Researcher: The target is the antitoxin HipB from Verrucomicrobiota, or possibly one domain of it. Its sequence is MTYSVDTTVQLRAVLKALRKTRGMSQSELGRLMGVNQKRIAAIEANPGVTSWSQMVRMISALGGRVAVDDASNASGGKVSSSRSKASKAAGASKKQANW

The starting design, an 83-residue minibinder, is SNYFDYDDLENHIIQGGMSERDAAKIVLRLASSYYSPYELRILAKVIRKAAKEIAGAKSESERERLIDKAISDAQRAVALANQ

Modelled complex:
């Protein structure tokens, strides 16, 4: 369900794959976004120069959502689920680590 | 060459006989992790070997199972190559 996008290379691959797995053409996606096929092709070729507002619109048109994962505050990810039990002592030690 | 990205991987496995949609599913699964161009070449080679089998799957559940296996085998090959 969630796809990590750490680089523009990954972003380009994810955007194209999301569209293709949904059986959606560039023209169809463009129609949903109010742009032509050539604009979609340009975004997919180089998403790193596309505005964030347009990127959010494209991801939304593909049925996705953008989320920010603050993994730098969690040890190995398992502590991230601890937000539901954030009172655990392991959470307190992170602030001293000022890494 | 030195450059090898997800487009190259996708084309490589499609050329091996996989549908564009199934290749895109595989790319989507792999793109959540970082792979160097070297590692992407390994993934492409291993997954391509499964392309005709995946394309010939008798049901969607069998196809998904074969895709899962191909990805697992490819990731294992990358792990072995990295030591």
């Amino acid at each position: 369900m969630t796809y990590s996008v750490d680089t523009t290379v990954q972003l380009r691959a994810v955007l194209k794959a999301l569209r293709k797995t949904r059986g959606m053409s560039q023209s169809e996606l463009g129609r949903l976004m109010g742009v032509n096929q050539k604009r979609i092709a340009a975004i997919e070729a180089n998403p790193g120069v596309t505005s964030w507002s347009q990127m959010v619109r494209m991801i939304s048109a593909l049925g996705g959502r953008v989320a920010v994962d603050d993994a730098s505050n969690a040890s190995g990810g398992k502590v991230s689920s601890s937000r539901s039990k954030a009172s655990k002592a392991a959470g307190a030690s992170k602030k001293q680590a000022n890494w | 060459s030195n450059y090898f990205d997800y487009d190259d991987l996708e084309n490589h496995i499609i050329q091996g006989g996989m549908s564009e949609r199934d290749a895109a599913k595989i790319v989507l699964r792999l793109a959540s992790s970082y792979y160097s161009p070297y590692e992407l070449r390994i993934l492409a080679k291993v997954i391509r070997k499964a392309a005709k089998e995946i394309a010939g799957a008798k049901s969607e559940s069998e196809r998904e199972r074969l895709i899962d296996k191909a990805i697992s085998d490819a990731q294992r090959a990358v792990a072995l190559a990295n030591q």

Where does it sit?

Modeller: On a helical stretch near the target's N-terminus and the loop before it. Nothing here is measured: the structures are computed, and each outcome reflects how a prediction rates the interface. All mutations are in the binder, and each variant is compared with the parent, the best design so far.

Researcher: D7, in the binder's first helix, forms salt bridges with target R12 and K16. What does D7Y do?

Modeller: It ranks far worse, and no reliable pose emerges. Tyrosine is bulky and uncharged, so it probably cannot stand in for a carboxylate between those positive side chains.

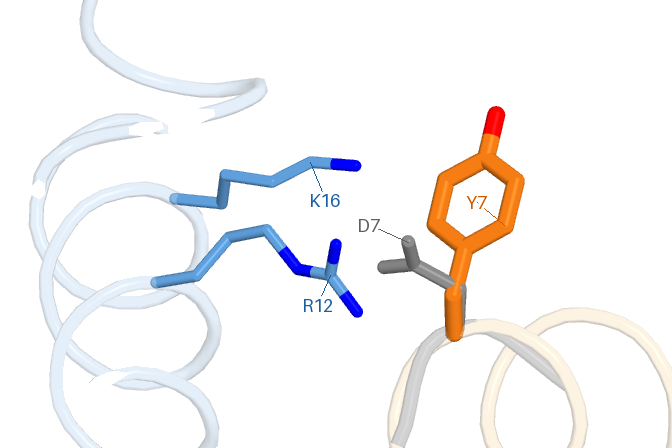
D7Y is laid onto the parent's pose, with the old side chain gray, the new one orange, and target R12 and K16 blue. Throughout, dashed lines are the polar contacts of just the one model drawn; the text follows the consensus of the predictions, so the two can differ.

Researcher: L28, in the second helix, rests against target Y3, V14, A17, L18 and T21. How does L28A fare?

Modeller: It is predicted to diminish binding, and the binder's placement becomes uncertain. Alanine is likely too short to cover this largely hydrophobic patch.

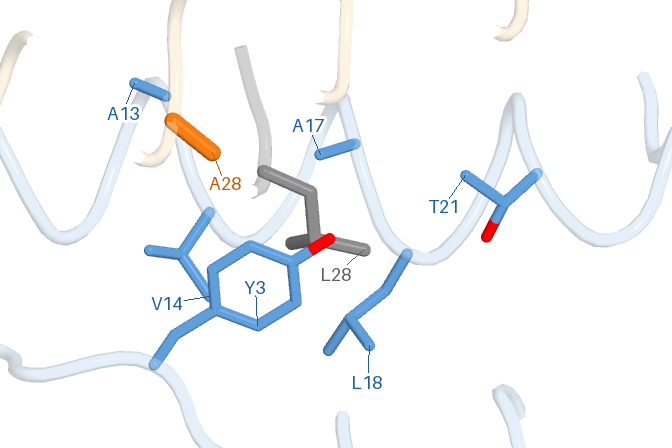
L28A is shown with target Y3, A13, V14, A17, L18 and T21.

Researcher: And L28M, at that same patch?

Modeller: This ranks worse too, without a dependable pose. Methionine is hydrophobic but unbranched and more flexible, which suggests that leucine's shape matters as well.

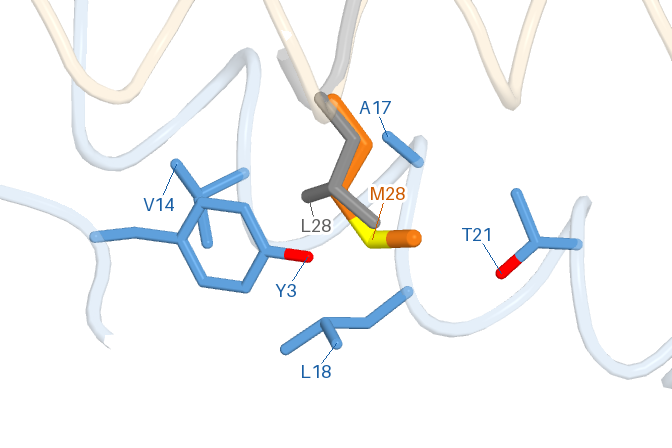
L28M appears beside target Y3, V14, A17, L18 and T21.

Researcher: Binder V27 touches target A13 and A17. What about V27I?

Modeller: The variant ranks better and becomes the parent. Isoleucine meets the same alanines, and its extra carbon may fill the space over their small side chains more snugly.

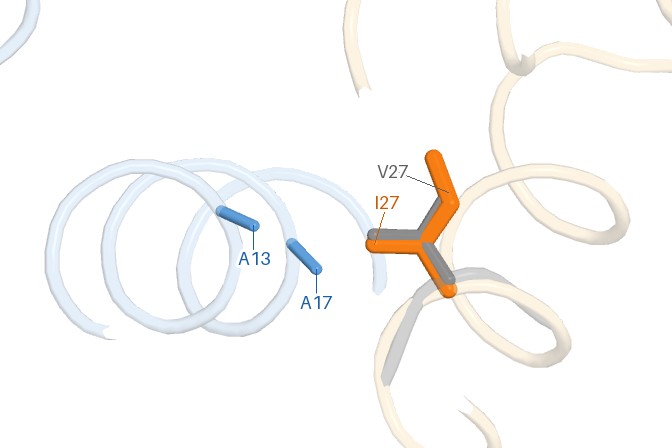
V27I is shown at target A13 and A17, with the old binder laid onto the new pose.

Researcher: What happens when L28R replaces the leucine lying against the target's Y3 and helix?

Modeller: Predicted binding diminishes sharply, with no trustworthy pose. Burying a charge among nonpolar side chains is probably costly.

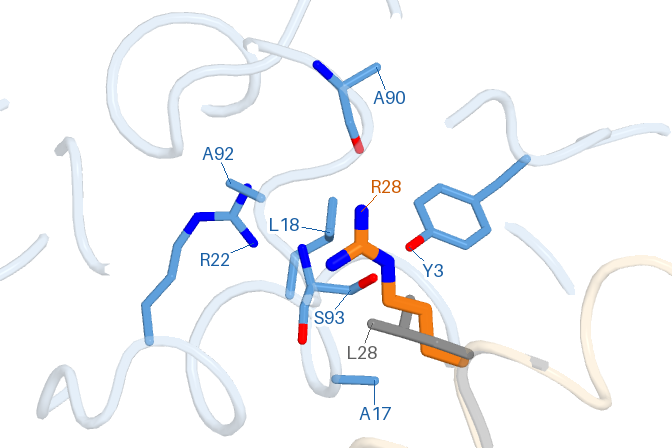
L28R is overlaid on the parent's pose, with target Y3, A17, L18, R22, A90, A92 and S93.

Researcher: A31, in the binder's second helix, makes a backbone hydrogen bond to target Q10. What does A31P give?

Modeller: A far worse ranking, and the binder cannot be placed with confidence. Proline lacks an amide hydrogen and constrains the backbone, so it may distort the helix where that bond forms.

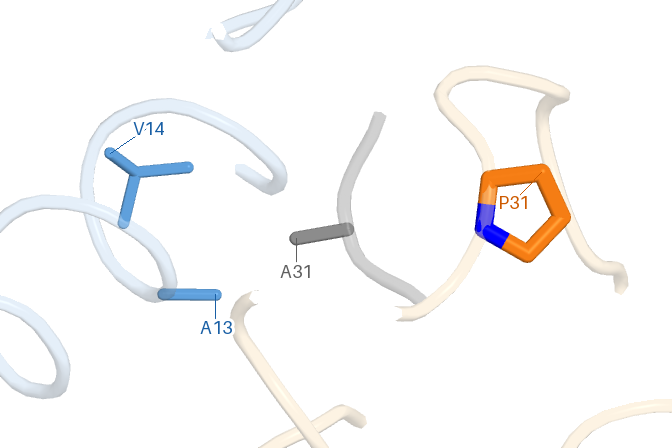
A31P is laid onto the parent's pose near target A13 and V14.

Researcher: D7R/A24K changes the aspartate paired with target R12 and K16, and a second-helix alanine lying against target A17 and K20. How does it compare?

Modeller: It ranks far worse, leaving the pose unresolved. Both mutations bring positive charge toward a positive surface, so repulsion is plausible, though their effects cannot be separated.

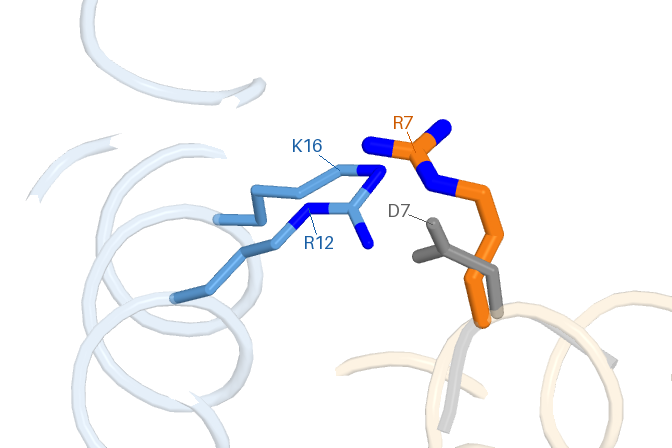
D7R is overlaid on the parent's pose beside target R12 and K16.

Researcher: Binder S33, in a loop, only grazes target Q10, while Q75, in the fourth helix, has no steady target contact. And S33T/Q75E?

Modeller: The ranking is essentially unchanged, so the parent stays. T33 still just brushes target Q10, and E75 finds no lasting partner. The pose shifts and binder S32 meets target S4, apparently without net benefit.

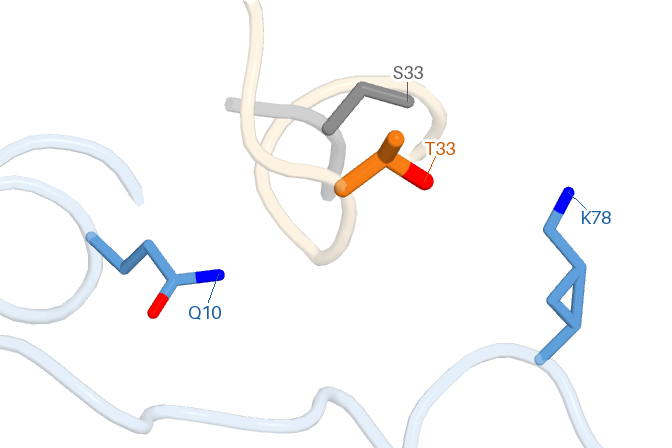
S33T is shown with target Q10 and K78.

Researcher: E20, in the binder's second helix, lies against target K20 and forms a salt bridge with it. What if it changes along with the leucine on the hydrophobic patch, in E20L/L28Q?

Modeller: That is predicted to diminish binding greatly, and no clear pose results. Losing the charge pair and putting a polar amide on the patch could each contribute.

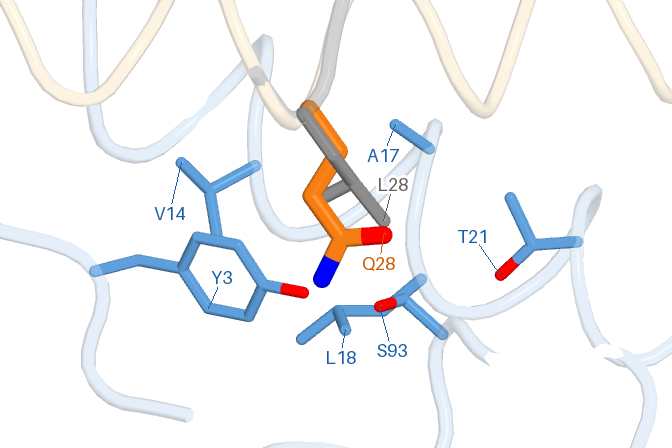
L28Q is laid onto the parent's pose, with target Y3, V14, A17, L18, T21 and S93.

Researcher: What about A31Q, at the alanine with the backbone bond to target Q10?

Modeller: It ranks far worse. Glutamine keeps that bond, hydrogen-bonds to the backbone of target S4 and touches target V14. However, binder I27 loses target A13 and A17, and binder L28 loses target T21. The long polar side chain may gain its contacts by levering the helix away.

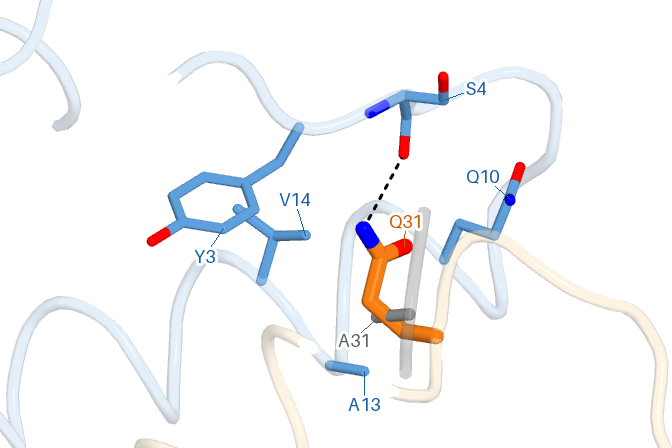
A31Q appears among target Y3, S4, Q10, A13 and V14.

Researcher: Binder A24 sits against target A17 and K20. How does A24R fare alone?

Modeller: Expected binding diminishes steeply, with no reliable placement. Arginine is probably too large for this close approach, and its charge may repel target K20.

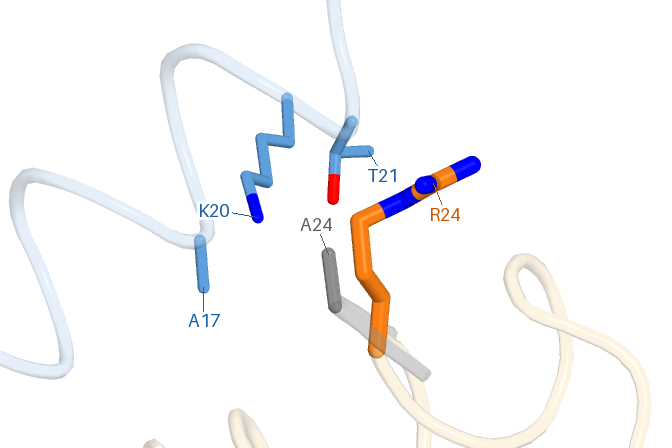
A24R is shown with target A17, K20 and T21.

Researcher: And S33K, at the loop serine that skims target Q10?

Modeller: This variant ranks worse. Lysine touches Q10 just as lightly, so the contacts do not explain the drop.

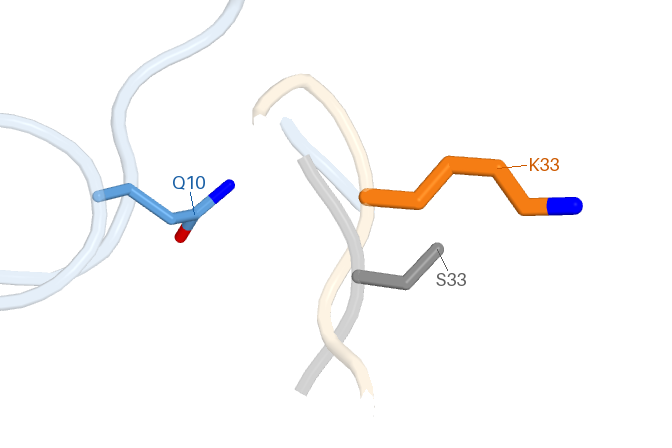
S33K appears next to target Q10.

Researcher: L28F puts an aromatic ring where leucine meets the target's hydrophobic patch. What follows?

Modeller: A far worse ranking and an uncertain pose. The rigid ring likely fits poorly where leucine does well, again suggesting that hydrophobicity alone is insufficient.

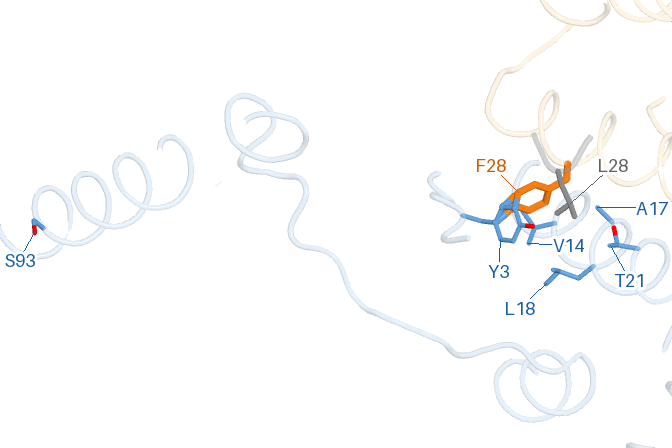
L28F is shown with target Y3, V14, A17, L18, T21 and S93.

Researcher: A31V/S33T changes the alanine that hydrogen-bonds to target Q10 and the serine that grazes it. What is the result?

Modeller: The pair is predicted to boost binding, and both mutations join V27I in the parent. V31 keeps the backbone bond and nestles against target Y3, Q10 and V14, while T33 has no steady contact. Binder I27 loses target A13, and binder L28 loses target T21. Valine's compact nonpolar bulk is a plausible cause of the gain, though this variant does not isolate it.

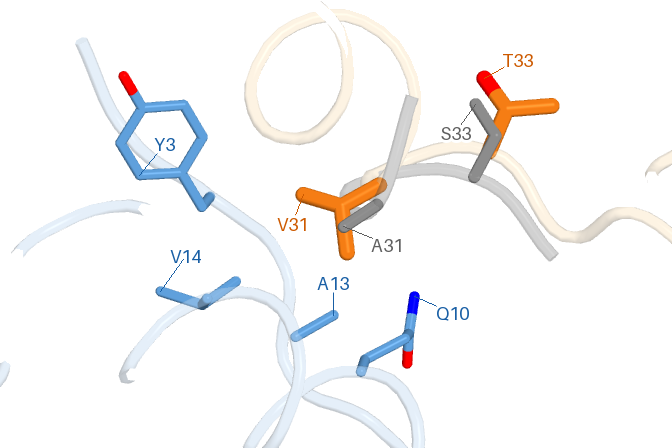
A31V/S33T appears with target Y3, Q10, A13 and V14.

Researcher: In the binder's first helix, Y6 touches target A13, and D7 pairs with target R12 and K16. How about Y6W/D7E?

Modeller: It ranks worse. W6 still meets target A13, but E7 bridges only to target K16. The longer acid may be badly placed to reach both partners, although the larger ring could also be responsible.

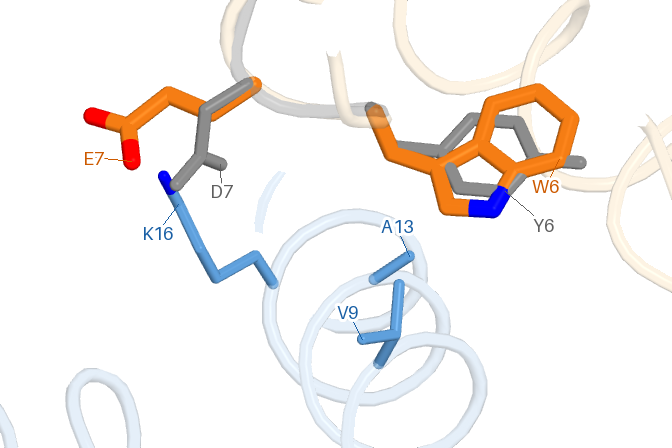
Y6W/D7E is shown with target V9, A13 and K16, the old binder laid onto the new pose.

Researcher: Binder Q75 has no regular partner on the target. What does Q75E do by itself?

Modeller: It ranks about level with the parent and is not kept. Binder Y6 picks up target V9, but E75 makes no steady contact, which probably explains the indifference.

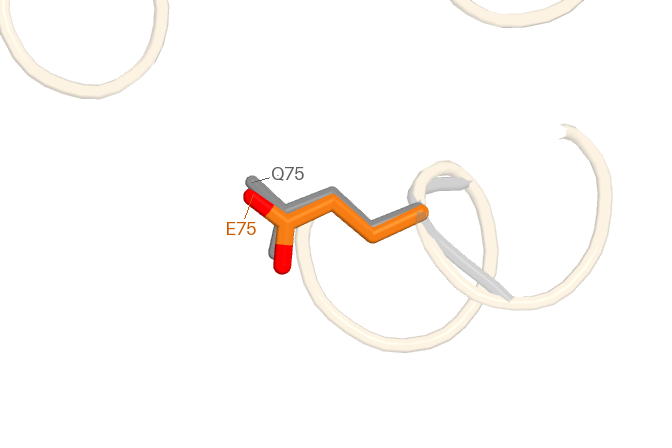
Q75E is shown with the old binder laid onto the new pose and no target residue near enough to draw.

Researcher: In this parent, L28 contacts target Y3, V14, A17 and L18. What about L28S?

Modeller: It is predicted to diminish binding severely, and the pose is in doubt. Serine is both small and polar, so it likely leaves the patch uncovered.

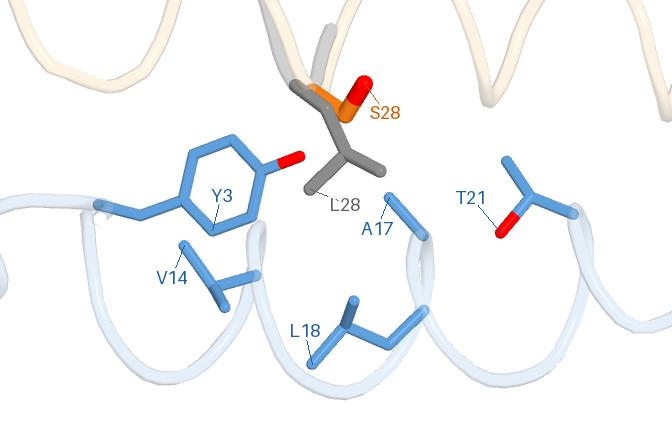
L28S is overlaid on the parent's pose, with target Y3, V14, A17, L18 and T21.

Researcher: Y34, in a binder loop, makes no consistent contact with the target. How does Y34L compare?

Modeller: It ranks better and is carried forward. L34 settles against target Q10, the pose shifts, and binder Y6 reaches target V9. Leucine may fit along the glutamine's side chain more readily than the larger tyrosine does.

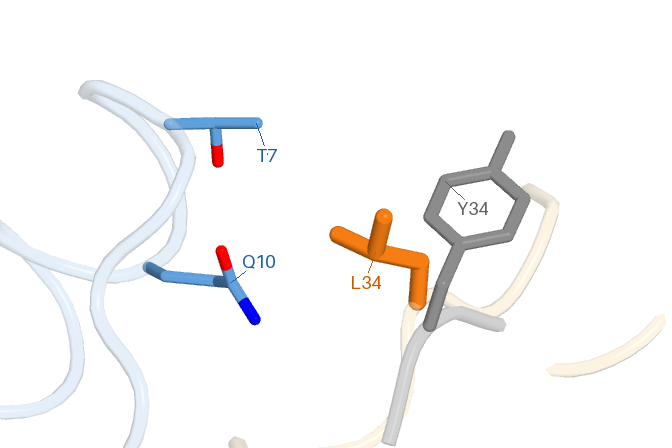
Y34L appears beside target T7 and Q10.

Researcher: Which design is best overall?

Modeller: The one carrying V27I/A31V/S33T/Y34L, which ranks far better than the start. Its sequence is SNYFDYDDLENHIIQGGMSERDAAKIILRLVSTLYSPYELRILAKVIRKAAKEIAGAKSESERERLIDKAISDAQRAVALANQ

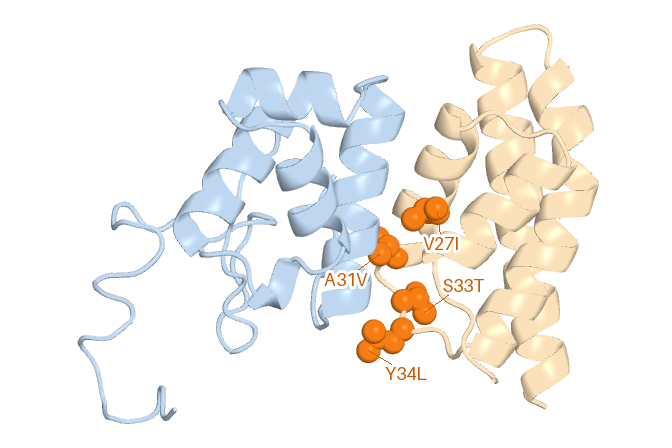
The whole final complex is shown with the target pale blue, the binder pale orange, and the V27I/A31V/S33T/Y34L side chains as orange spheres.

Researcher: What does this target want from a binder?

Modeller: The predictions favor closely fitted nonpolar side chains along the binder's second helix and the loop after it. Leucine at 28, against target Y3, A17 and L18 in the final design, outranks every replacement tried. Around it they favor small alanine at 24, isoleucine at 27 over target A17, and leucine at 34 against target Q10. Valine at 31, introduced together with T33, adds packing while keeping the backbone bond to target Q10.

Beside this core, acids in the first helix meet the target's positive charges. Aspartate is favored at 7, bridging target R12 and K16. Binder D5 and E10 pair with target R12 and K20 respectively, though neither is tested by mutation.

The predictions disfavor changing the size, shape or polarity of binder residue 28, putting proline or a long polar side chain at 31, removing the acid at 7, and adding long positive side chains at 24 or 33.